User: What is the target, and where does the binder sit?

Advisor: It is a putative quinol monooxygenase from Desulfosediminicola, possibly a single domain. The binder, a nanobody, covers a helical surface and a neighbouring strand. All structures and binding effects here are computed predictions, not experimental findings.

User: Here are the sequences, each numbered sequentially, with no antibody numbering scheme.

Target: MNTVYVTATVKAKPGMEKSLARELSAVVPKVRSEKGCLRYDLHISTDDVSTFLFYEIWESKEALEAHAKAPTLTTLQEKIADMIVSGEVRTWSEMNILM

Starting binder: QVQLVESGGGLVQAGDSLRLSCAASGRTDSFVSYGWFRQALGKEREFVAVINWINDFAYYTDSVKGRFTISRDNAKNTVYLQMNSLKPEDTAVYYCARTRESYWVFVVKEEHYYYWGQGTQVTVSS

A model of the two together, with the target as the first chain:
């Protein structure tokens, strides 16, 4: 069972920054309660108020798949579809760094 | 490796409908998106629609919203583009594309799509 690290970037359309921030913020506590969610943190870019980043850690690929199908995420996607320019998700594996 | 084959293009009149199909073969993954792009003569290729394979979330460029529907048949590993109320402006070569494995996103940019079909011509006469 391999932990999955995720970065999800979302960029708001001009004028939609506050509306997008509100919708993204609202799901954070709900997603944090999902089975297998180890981290779900929302960030805003320091030099572009329209760009947001989720940093996520999931217990397994299966937990991430369940999240992708969960009503919390699918409802969010519908709500924000016309607020955003684009969204991108990448997965990562932790590199083993010797101390 | 993944192969994508489009079909269903043709010559139609304004107001007609067409359904494009994109048959995918090779390895499958639920963490992918399929997109339709189009390129009119003398223009840059542009995004038309995307569907997330894992949850069926779909998104469309503004000029086709309400007229085009992207869908999929999981059993056939096939993506469709139902094009209704076609206009001369819709004339283009239509391409099916898929993201890499471990990408699943609502993505409108070509750079996120690694696998591409050869394209199918759609011509809409006035």
């Amino acid at each position: 069972m391999n932990t999955v690290y995720v970065t999800a970037t979302v960029k708001a359309k001009p004028g939609m920054e506050k509306s997008l921030a509100r919708e993204l913020s609202a799901v954070v506590p709900k997603v944090r309660s999902e089975k297998g969610c180890l981290r779900y943190d929302l960030h805003i870019s320091t030099d572009d108020v329209s760009t947001f980043l989720f940093y996520e850690i999931w217990e397994s690929k299966e937990a991430l798949e369940a999240h992708a199908k969960a009503p919390t995420l699918t409802t969010l996607q519908e709500k924000i579809a016309d607020m955003i320019v684009s969204g991108e998700v990448r997965t990562w594996s932790e590199m083993n760094i010797l101390m | 490796q993944v192969q994508l084959v489009e079909s269903g293009g043709g010559l139609v009149q304004a107001g007609d409908s067409l359904r494009l199909s994109c048959a995918a073969s090779g390895r499958t993954d639920s963490f992918v998106s399929y997109g339709w792009f189009r390129q009119a003569l003398g223009k840059e290729r542009e995004f038309v629609a995307v569907i997330n394979w894992i949850n069926d979330f779909a998104y469309y460029t503004d000029s086709v919203k309400g007229r085009f529907t992207i869908s999929r048949d999981n059993a056939k590993n096939t993506v469709y583009l139902q094009m209704n109320s076609l206009k001369p402006e819709d004339t283009a070569v239509y391409y099916c594309a898929r993201t890499r494995e471990s990408y699943w996103v609502f993505v409108v940019k070509e750079e996120h799509y690694y696998y591409w079909g050869q394209g199918t011509q759609v011509t809409v006469s006035s």

Call the best design so far the reference. The first step puts valine in place of binder Phe31, threonine for Ile54, tyrosine for Phe57 and leucine for Val107. On the target, Phe31 touches Lys61, Leu64 and Glu65; Ile54 touches Glu65, Ala68 and Lys69; Phe57 touches Gln77 and Glu78; Val107 has no stable partner. Does binding improve?

Advisor: No, predicted binding is far worse. The variant cannot be placed reliably, so contacts cannot identify the cause.

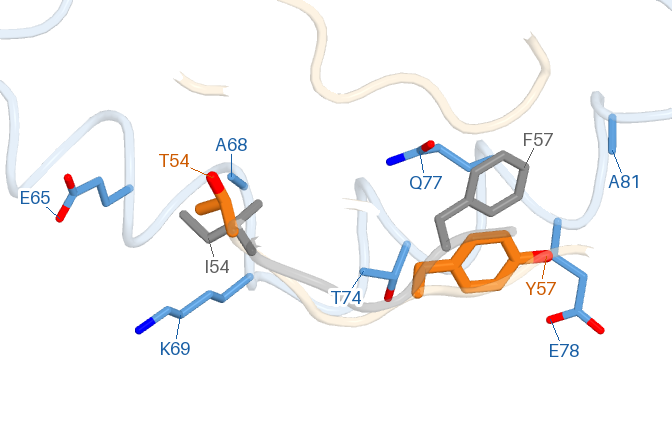
Threonine for Ile54 and tyrosine for Phe57 near target Ala68 and Gln77, with old side chains gray, new ones orange and target residues blue. These views use one predicted model apiece and draw its polar contacts as dashes; the discussion ignores those that don't recur across predictions.

User: Take glycine in place of Phe31, histidine for Asn55, lysine for Val105 and leucine for Val108. Asn55 hydrogen-bonds to target Gln77 and the Ala68 backbone, Val108 grazes target Val85, and Val105 has no lasting contact. Does the complex strengthen or weaken?

Advisor: It weakens greatly in the prediction, with no dependable arrangement to explain why.

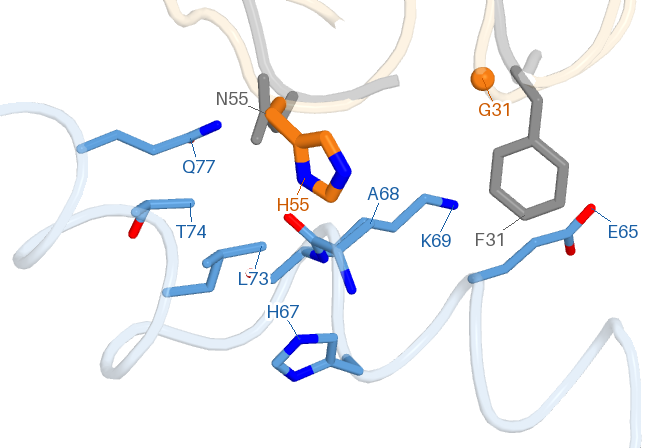
Histidine for Asn55 and glycine for Phe31, overlaid on the earlier pose near target Glu65, Ala68 and Gln77.

User: Where does phenylalanine in place of Tyr34, with glycine for Ser102, stand? Tyr34 makes no regular contact, and Ser102 brushes target Val89.

Advisor: Ahead in predicted binding, so both changes carry forward. Gly102 and Trp104 gain backbone hydrogen bonds with target Thr91 and Val89, and Tyr103 bonds to target Glu88. Glycine's flexibility may let CDR3, the third binding loop, pair with the strand, though neither change is isolated.

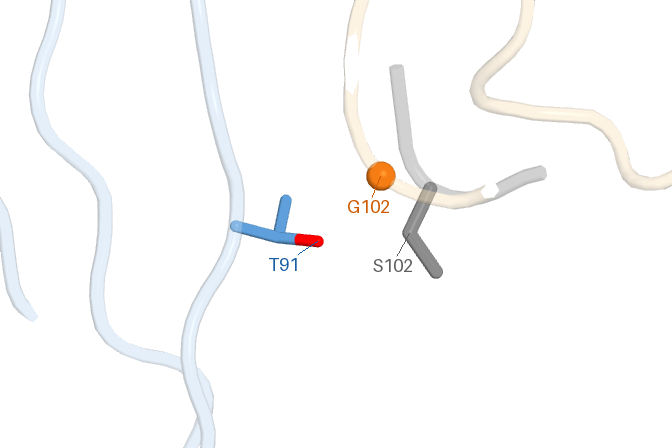
Glycine for Ser102 beside target Thr91.

User: Try histidine in place of both Phe31 and Phe57, tryptophan for Tyr103 and leucine for Phe106. Tyr103 lies against target Glu88 and Arg90; Phe106 meets target Gln77, Ile80, Ala81, Ile84 and Gly87. Does it bind better?

Advisor: No, modelled binding falls sharply, and no trustworthy placement emerges. Reshaping four aromatic contacts together may be too disruptive.

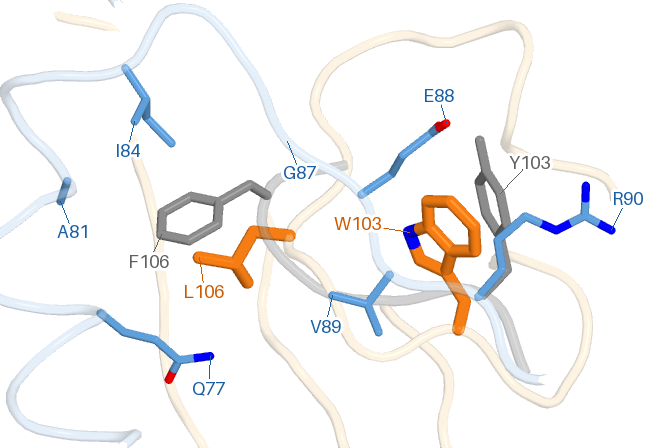
Leucine for Phe106 and tryptophan for Tyr103, overlaid on the earlier pose near target Ile84 and Glu88.

User: Does glutamine in place of Asn55, with methionine for Tyr103, strengthen or weaken the complex? Both originals hydrogen-bond to the target.

Advisor: It is predicted to weaken it greatly. Gln55 keeps the hydrogen bonds and Met103 the packing, but target Glu88 loses its bonds to binder positions 103 and 112. The contacts don't fully explain so large a drop.

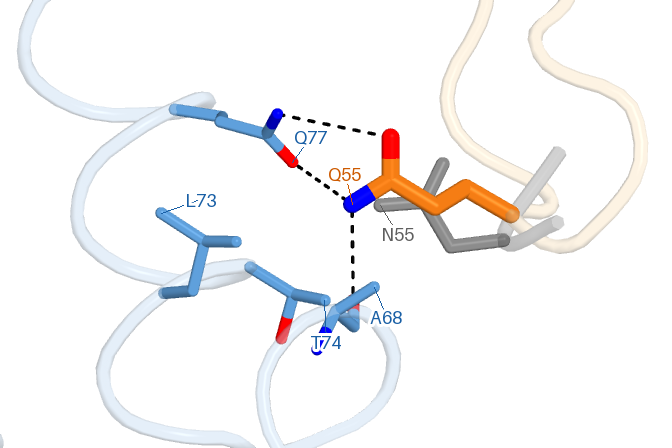
Glutamine for Asn55 near target Ala68 and Gln77.

User: Consider glutamate in place of both Asp29 and Phe57, isoleucine for Phe31 and serine for Phe106. Asp29 forms a salt bridge with target Lys61, while the rings supply packing. Where does this stand?

Advisor: Far behind the reference, as computed. That bridge disappears, as does the one from binder Lys65 to target Asp82. Ile31 only skims the target, and Ser106 bonds to target Gly87's backbone without packing. Lost nonpolar contact and charge pairing may both contribute.

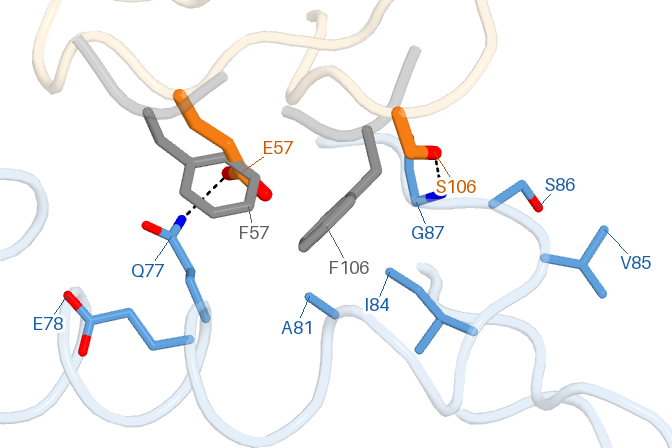
Serine for Phe106 and glutamate for Phe57 near target Gln77, Glu78 and Gly87.

User: Does tyrosine in place of Ser30, with leucine for Phe106, improve binding? Ser30 hydrogen-bonds to target Glu65, and Phe106 reaches across helix and strand.

Advisor: No, predicted binding drops. Tyr30 touches target Glu65 without the bond, and binder Asp29 loses its salt bridge. Leu106 retains only target Ile84, losing the backbone bond to Gly87. Either site could account for it.

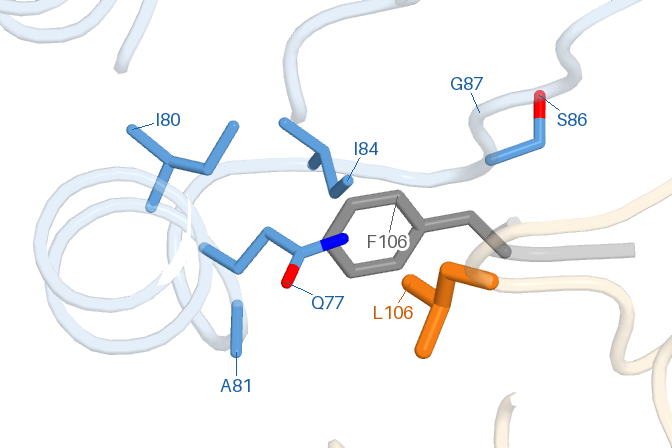
Leucine for Phe106 near target Ile84 and Gly87.

User: Next comes tryptophan in place of Phe31, glutamate for Ile54, lysine for Phe57 and asparagine for Val108. The first three rest on the helices; Val108 grazes target Val85 and Ser86. Stronger or weaker?

Advisor: Much weaker in the model, with no reliable docking. Charges may suit these packing positions poorly, but that is conjecture.

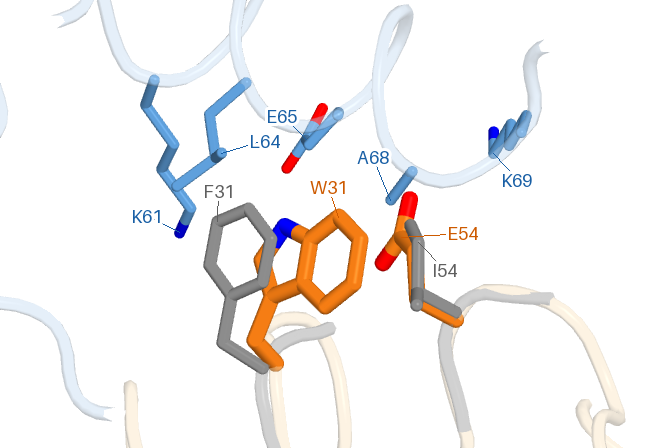
Tryptophan for Phe31 and glutamate for Ile54, overlaid on the earlier pose near target Leu64, Glu65 and Lys69.

User: Where does valine in place of Tyr103, with isoleucine for Trp104, stand? The originals cover target Glu88, Val89 and Arg90.

Advisor: Behind the reference in predicted binding. Val103 keeps only target Arg90. Ile104 preserves the backbone bond to target Val89, but neither it nor binder Val105 nestles against that residue now. Thinner strand coverage may contribute.

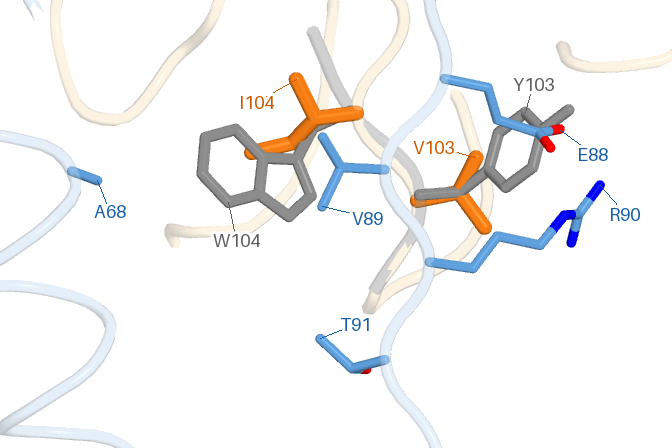
Isoleucine for Trp104 and valine for Tyr103 along target Glu88 to Thr91.

User: Try leucine in place of Asn52, isoleucine for Trp104, tyrosine for Val107 and glycine for Lys109. Asn52 brushes target Gln77, Val107 brushes target Gly87, and Lys109 has no consistent partner. Does it bind better?

Advisor: Yes, predicted binding goes up, and this becomes the reference. Tyr107 hydrogen-bonds to target Ala81's backbone and lies across Ile84, Val85 and Ser86, while the other changed residues add no contacts. A ring tipped with a hydroxyl plausibly suits that patch, though the gain belongs to the four changes together.

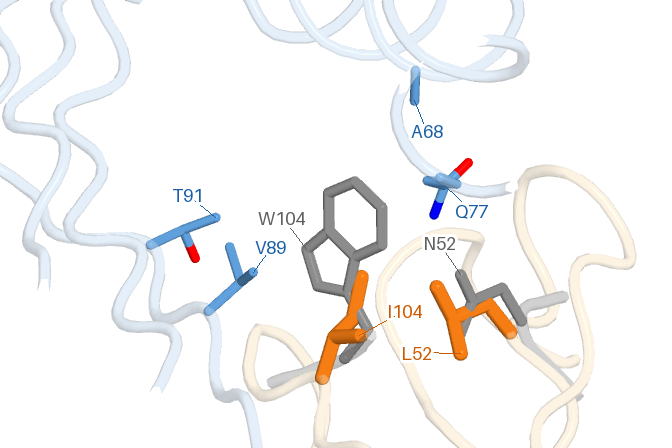
Isoleucine for Trp104 and leucine for Asn52 near target Val89 and Gln77.

User: Does valine in place of Ile54, with isoleucine for Tyr103, strengthen or weaken the complex? Ile54 still meets target Glu65, Ala68 and Lys69, and Tyr103 target Glu88 and Arg90.

Advisor: Neither, by prediction, so the reference stays. Val54 gives up target Lys69 and Ile103 target Glu88, suggesting both contacts are dispensable here.

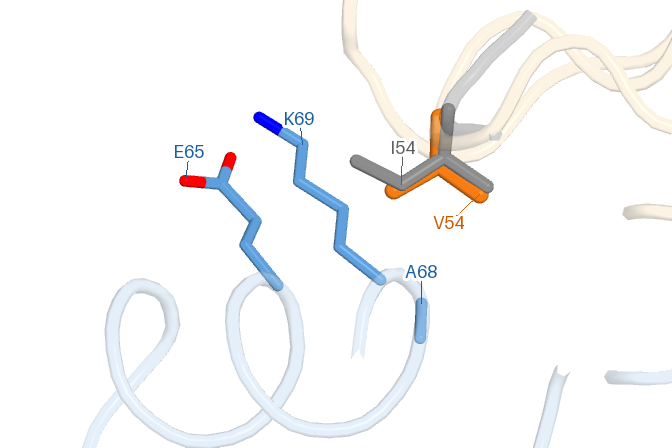
Valine for Ile54 near target Glu65, Ala68 and Lys69.

User: Where does valine in place of Asn55, with tyrosine for Phe106, stand? Asn55 bonds to target Ala68 and Gln77; Phe106 now touches target Ile84, Ser86 and Gly87.

Advisor: Far behind in modelled binding. Val55 touches target Lys69 but loses the hydrogen bonds. Tyr106 bonds to target Gln77 and leaves Ile84 and Ser86. Removing polarity at one site or adding it at the other may be responsible.

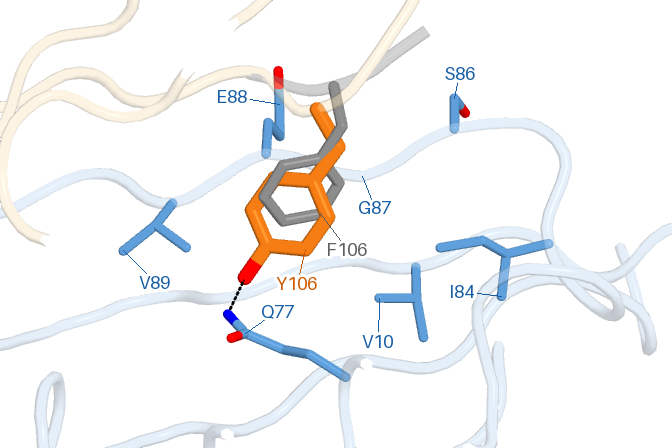
Tyrosine for Phe106 near target Gln77, Ile84 and Gly87.

User: Does valine in place of Phe31, with tyrosine for Phe57, improve binding? Phe31 still rests by target Leu64, and Phe57 on target Gln77 and Glu78.

Advisor: No, predicted binding stays about the same, and neither is kept. Val31 contacts target Thr91 instead, while Tyr57 adds a bond to target Gln77's backbone. Both appear in the first step, so its loss may reflect the other changes or the different background.

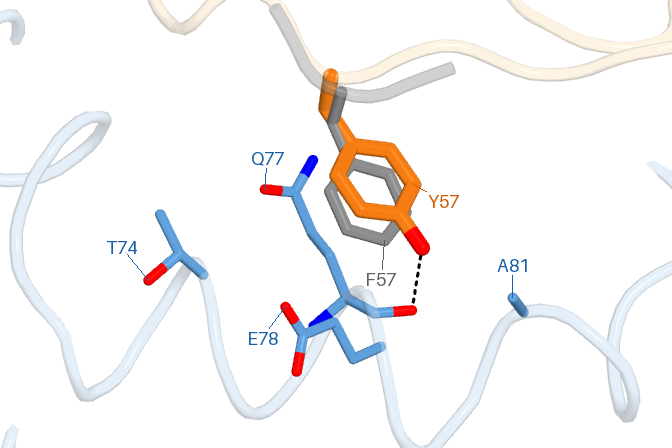
Tyrosine for Phe57 near target Gln77 and Glu78.

User: Does glycine in place of Tyr103, with valine for Ile104, strengthen or weaken the complex? Both originals lie along target Glu88 to Arg90.

Advisor: It weakens the computed complex. Val104 keeps its backbone bond, but Gly103 hardly reaches the target, and binder Tyr107 loses target Ile84. Position 103 may need some bulk to steady the loop.

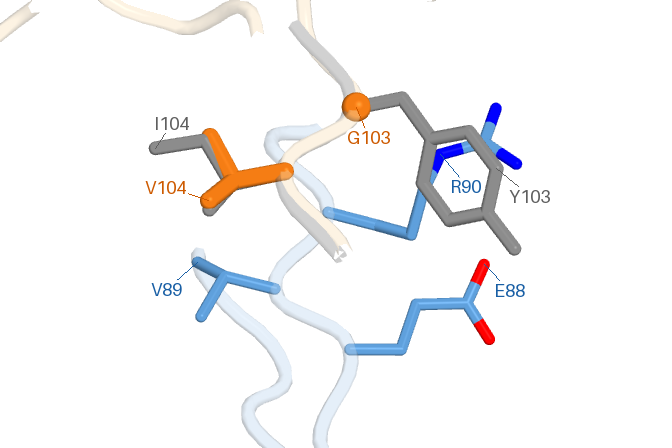
Valine for Ile104 and glycine for Tyr103 beside target Glu88, Val89 and Arg90.

User: Where does phenylalanine in place of the hydrogen-bonding Asn55 stand, paired with glycine for Tyr59, which leans on target Ala81?

Advisor: Far behind, according to the prediction. Phe55 touches target Ala68, Leu73 and Gln77 without hydrogen bonds, and Gly59 loses contact. The new packing apparently cannot offset the losses.

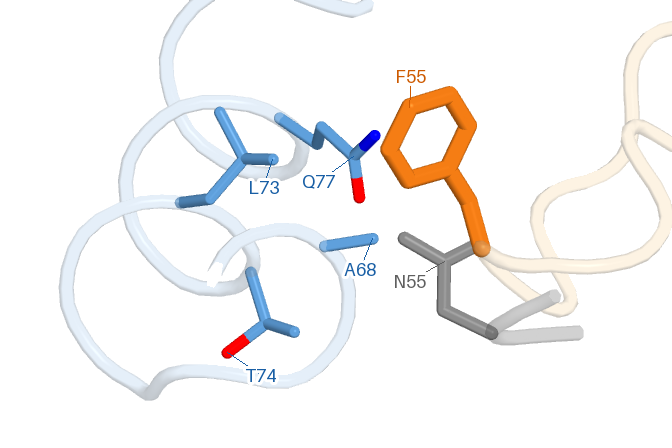
Phenylalanine for Asn55 near target Ala68, Leu73 and Gln77.

User: Does leucine in place of both Tyr59 and Val108 improve binding? Tyr59 touches target Ala81, and Val108 skims target Ser86 and Gly87.

Advisor: Yes, expected binding rises, making this the reference. Leu59 keeps target Ala81, while Leu108 settles against target Ser86 and Glu88, the latter no longer covered by binder Val105. Leucine's longer reach at 108 may help, though the changes are not separated.

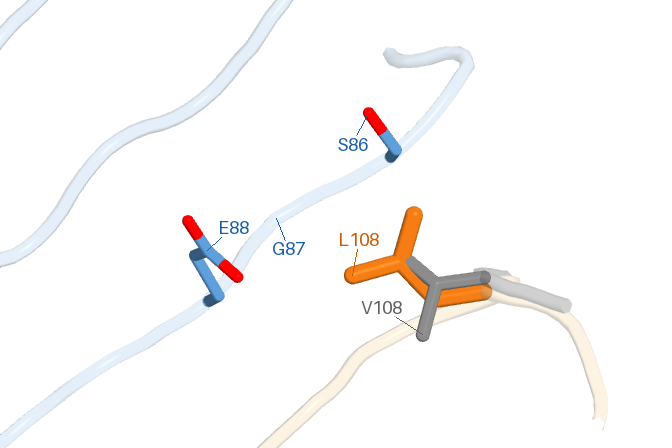
Leucine for Val108 beside target Ser86, Gly87 and Glu88.

User: Does leucine in place of Asn55, with tryptophan for Phe106, strengthen or weaken the complex? Asn55 bonds to target Ala68 and Gln77, and Phe106 pairs with target Gly87.

Advisor: It weakens it greatly in the model. Leu55 loses the hydrogen bonds. Trp106 reaches further, including to target Val10 and Val89, but binder Leu59 and Tyr107 lose their hold on target Ala81. The missing amide or crowding by the larger ring could explain this.

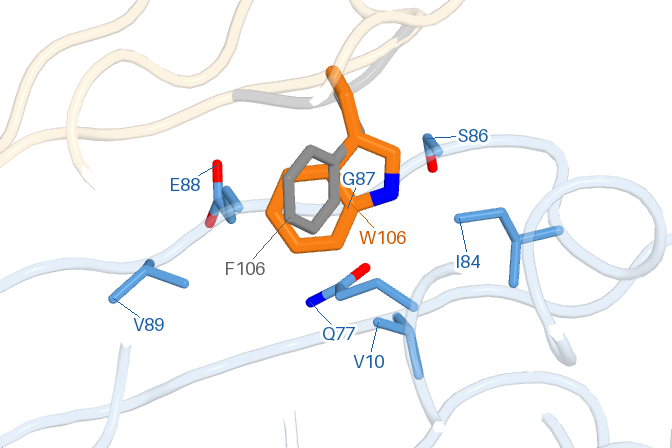
Tryptophan for Phe106 near target Val10, Ile84 and Val89.

User: Which design is best overall?

Advisor: The one with Leu59 and Leu108, which also carries Phe34, Leu52, Gly102, Ile104, Tyr107 and Gly109. It is predicted to bind far better than the start, with a confidently modelled interface.

Final binder: QVQLVESGGGLVQAGDSLRLSCAASGRTDSFVSFGWFRQALGKEREFVAVILWINDFALYTDSVKGRFTISRDNAKNTVYLQMNSLKPEDTAVYYCARTREGYIVFYLGEEHYYYWGQGTQVTVSS

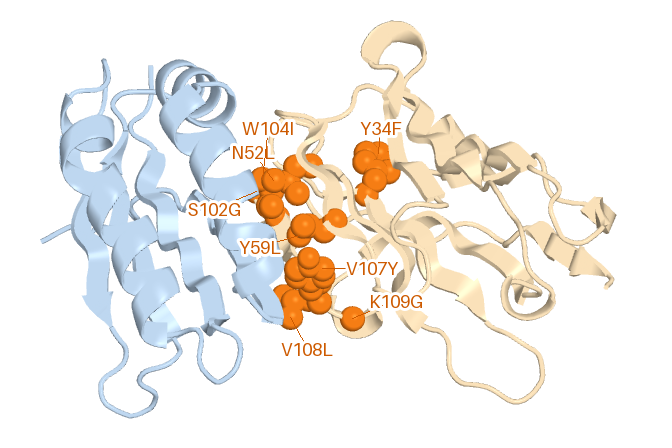
The final complex, with the target pale blue, the binder pale orange and side chains that differ from the start as orange spheres.

User: What does this target want from a binder?

Advisor: The predictions favor backbone pairing along the strand, with binder Gly102, Ile104 and Phe106 meeting target Thr91, Val89 and Gly87. Around these they favor a sizeable side chain at 103, tyrosine at 107 and leucine at 108.

On the helices, they favor hydrophobic or aromatic residues at binder positions 31, 54, 57 and 59, with some latitude in size, and Asn55's short amide bonding to target Ala68 and Gln77. Binder Asp29, Ser30 and Lys65 add polar links to target Lys61, Glu65 and Asp82.

They argue against introducing charges at binder 54 or 57, removing the side chain at 103, and replacing Asn55 or Phe106. Every variant altering either of those last two is predicted to bind worse, even with a similar side chain, although each also carries other changes.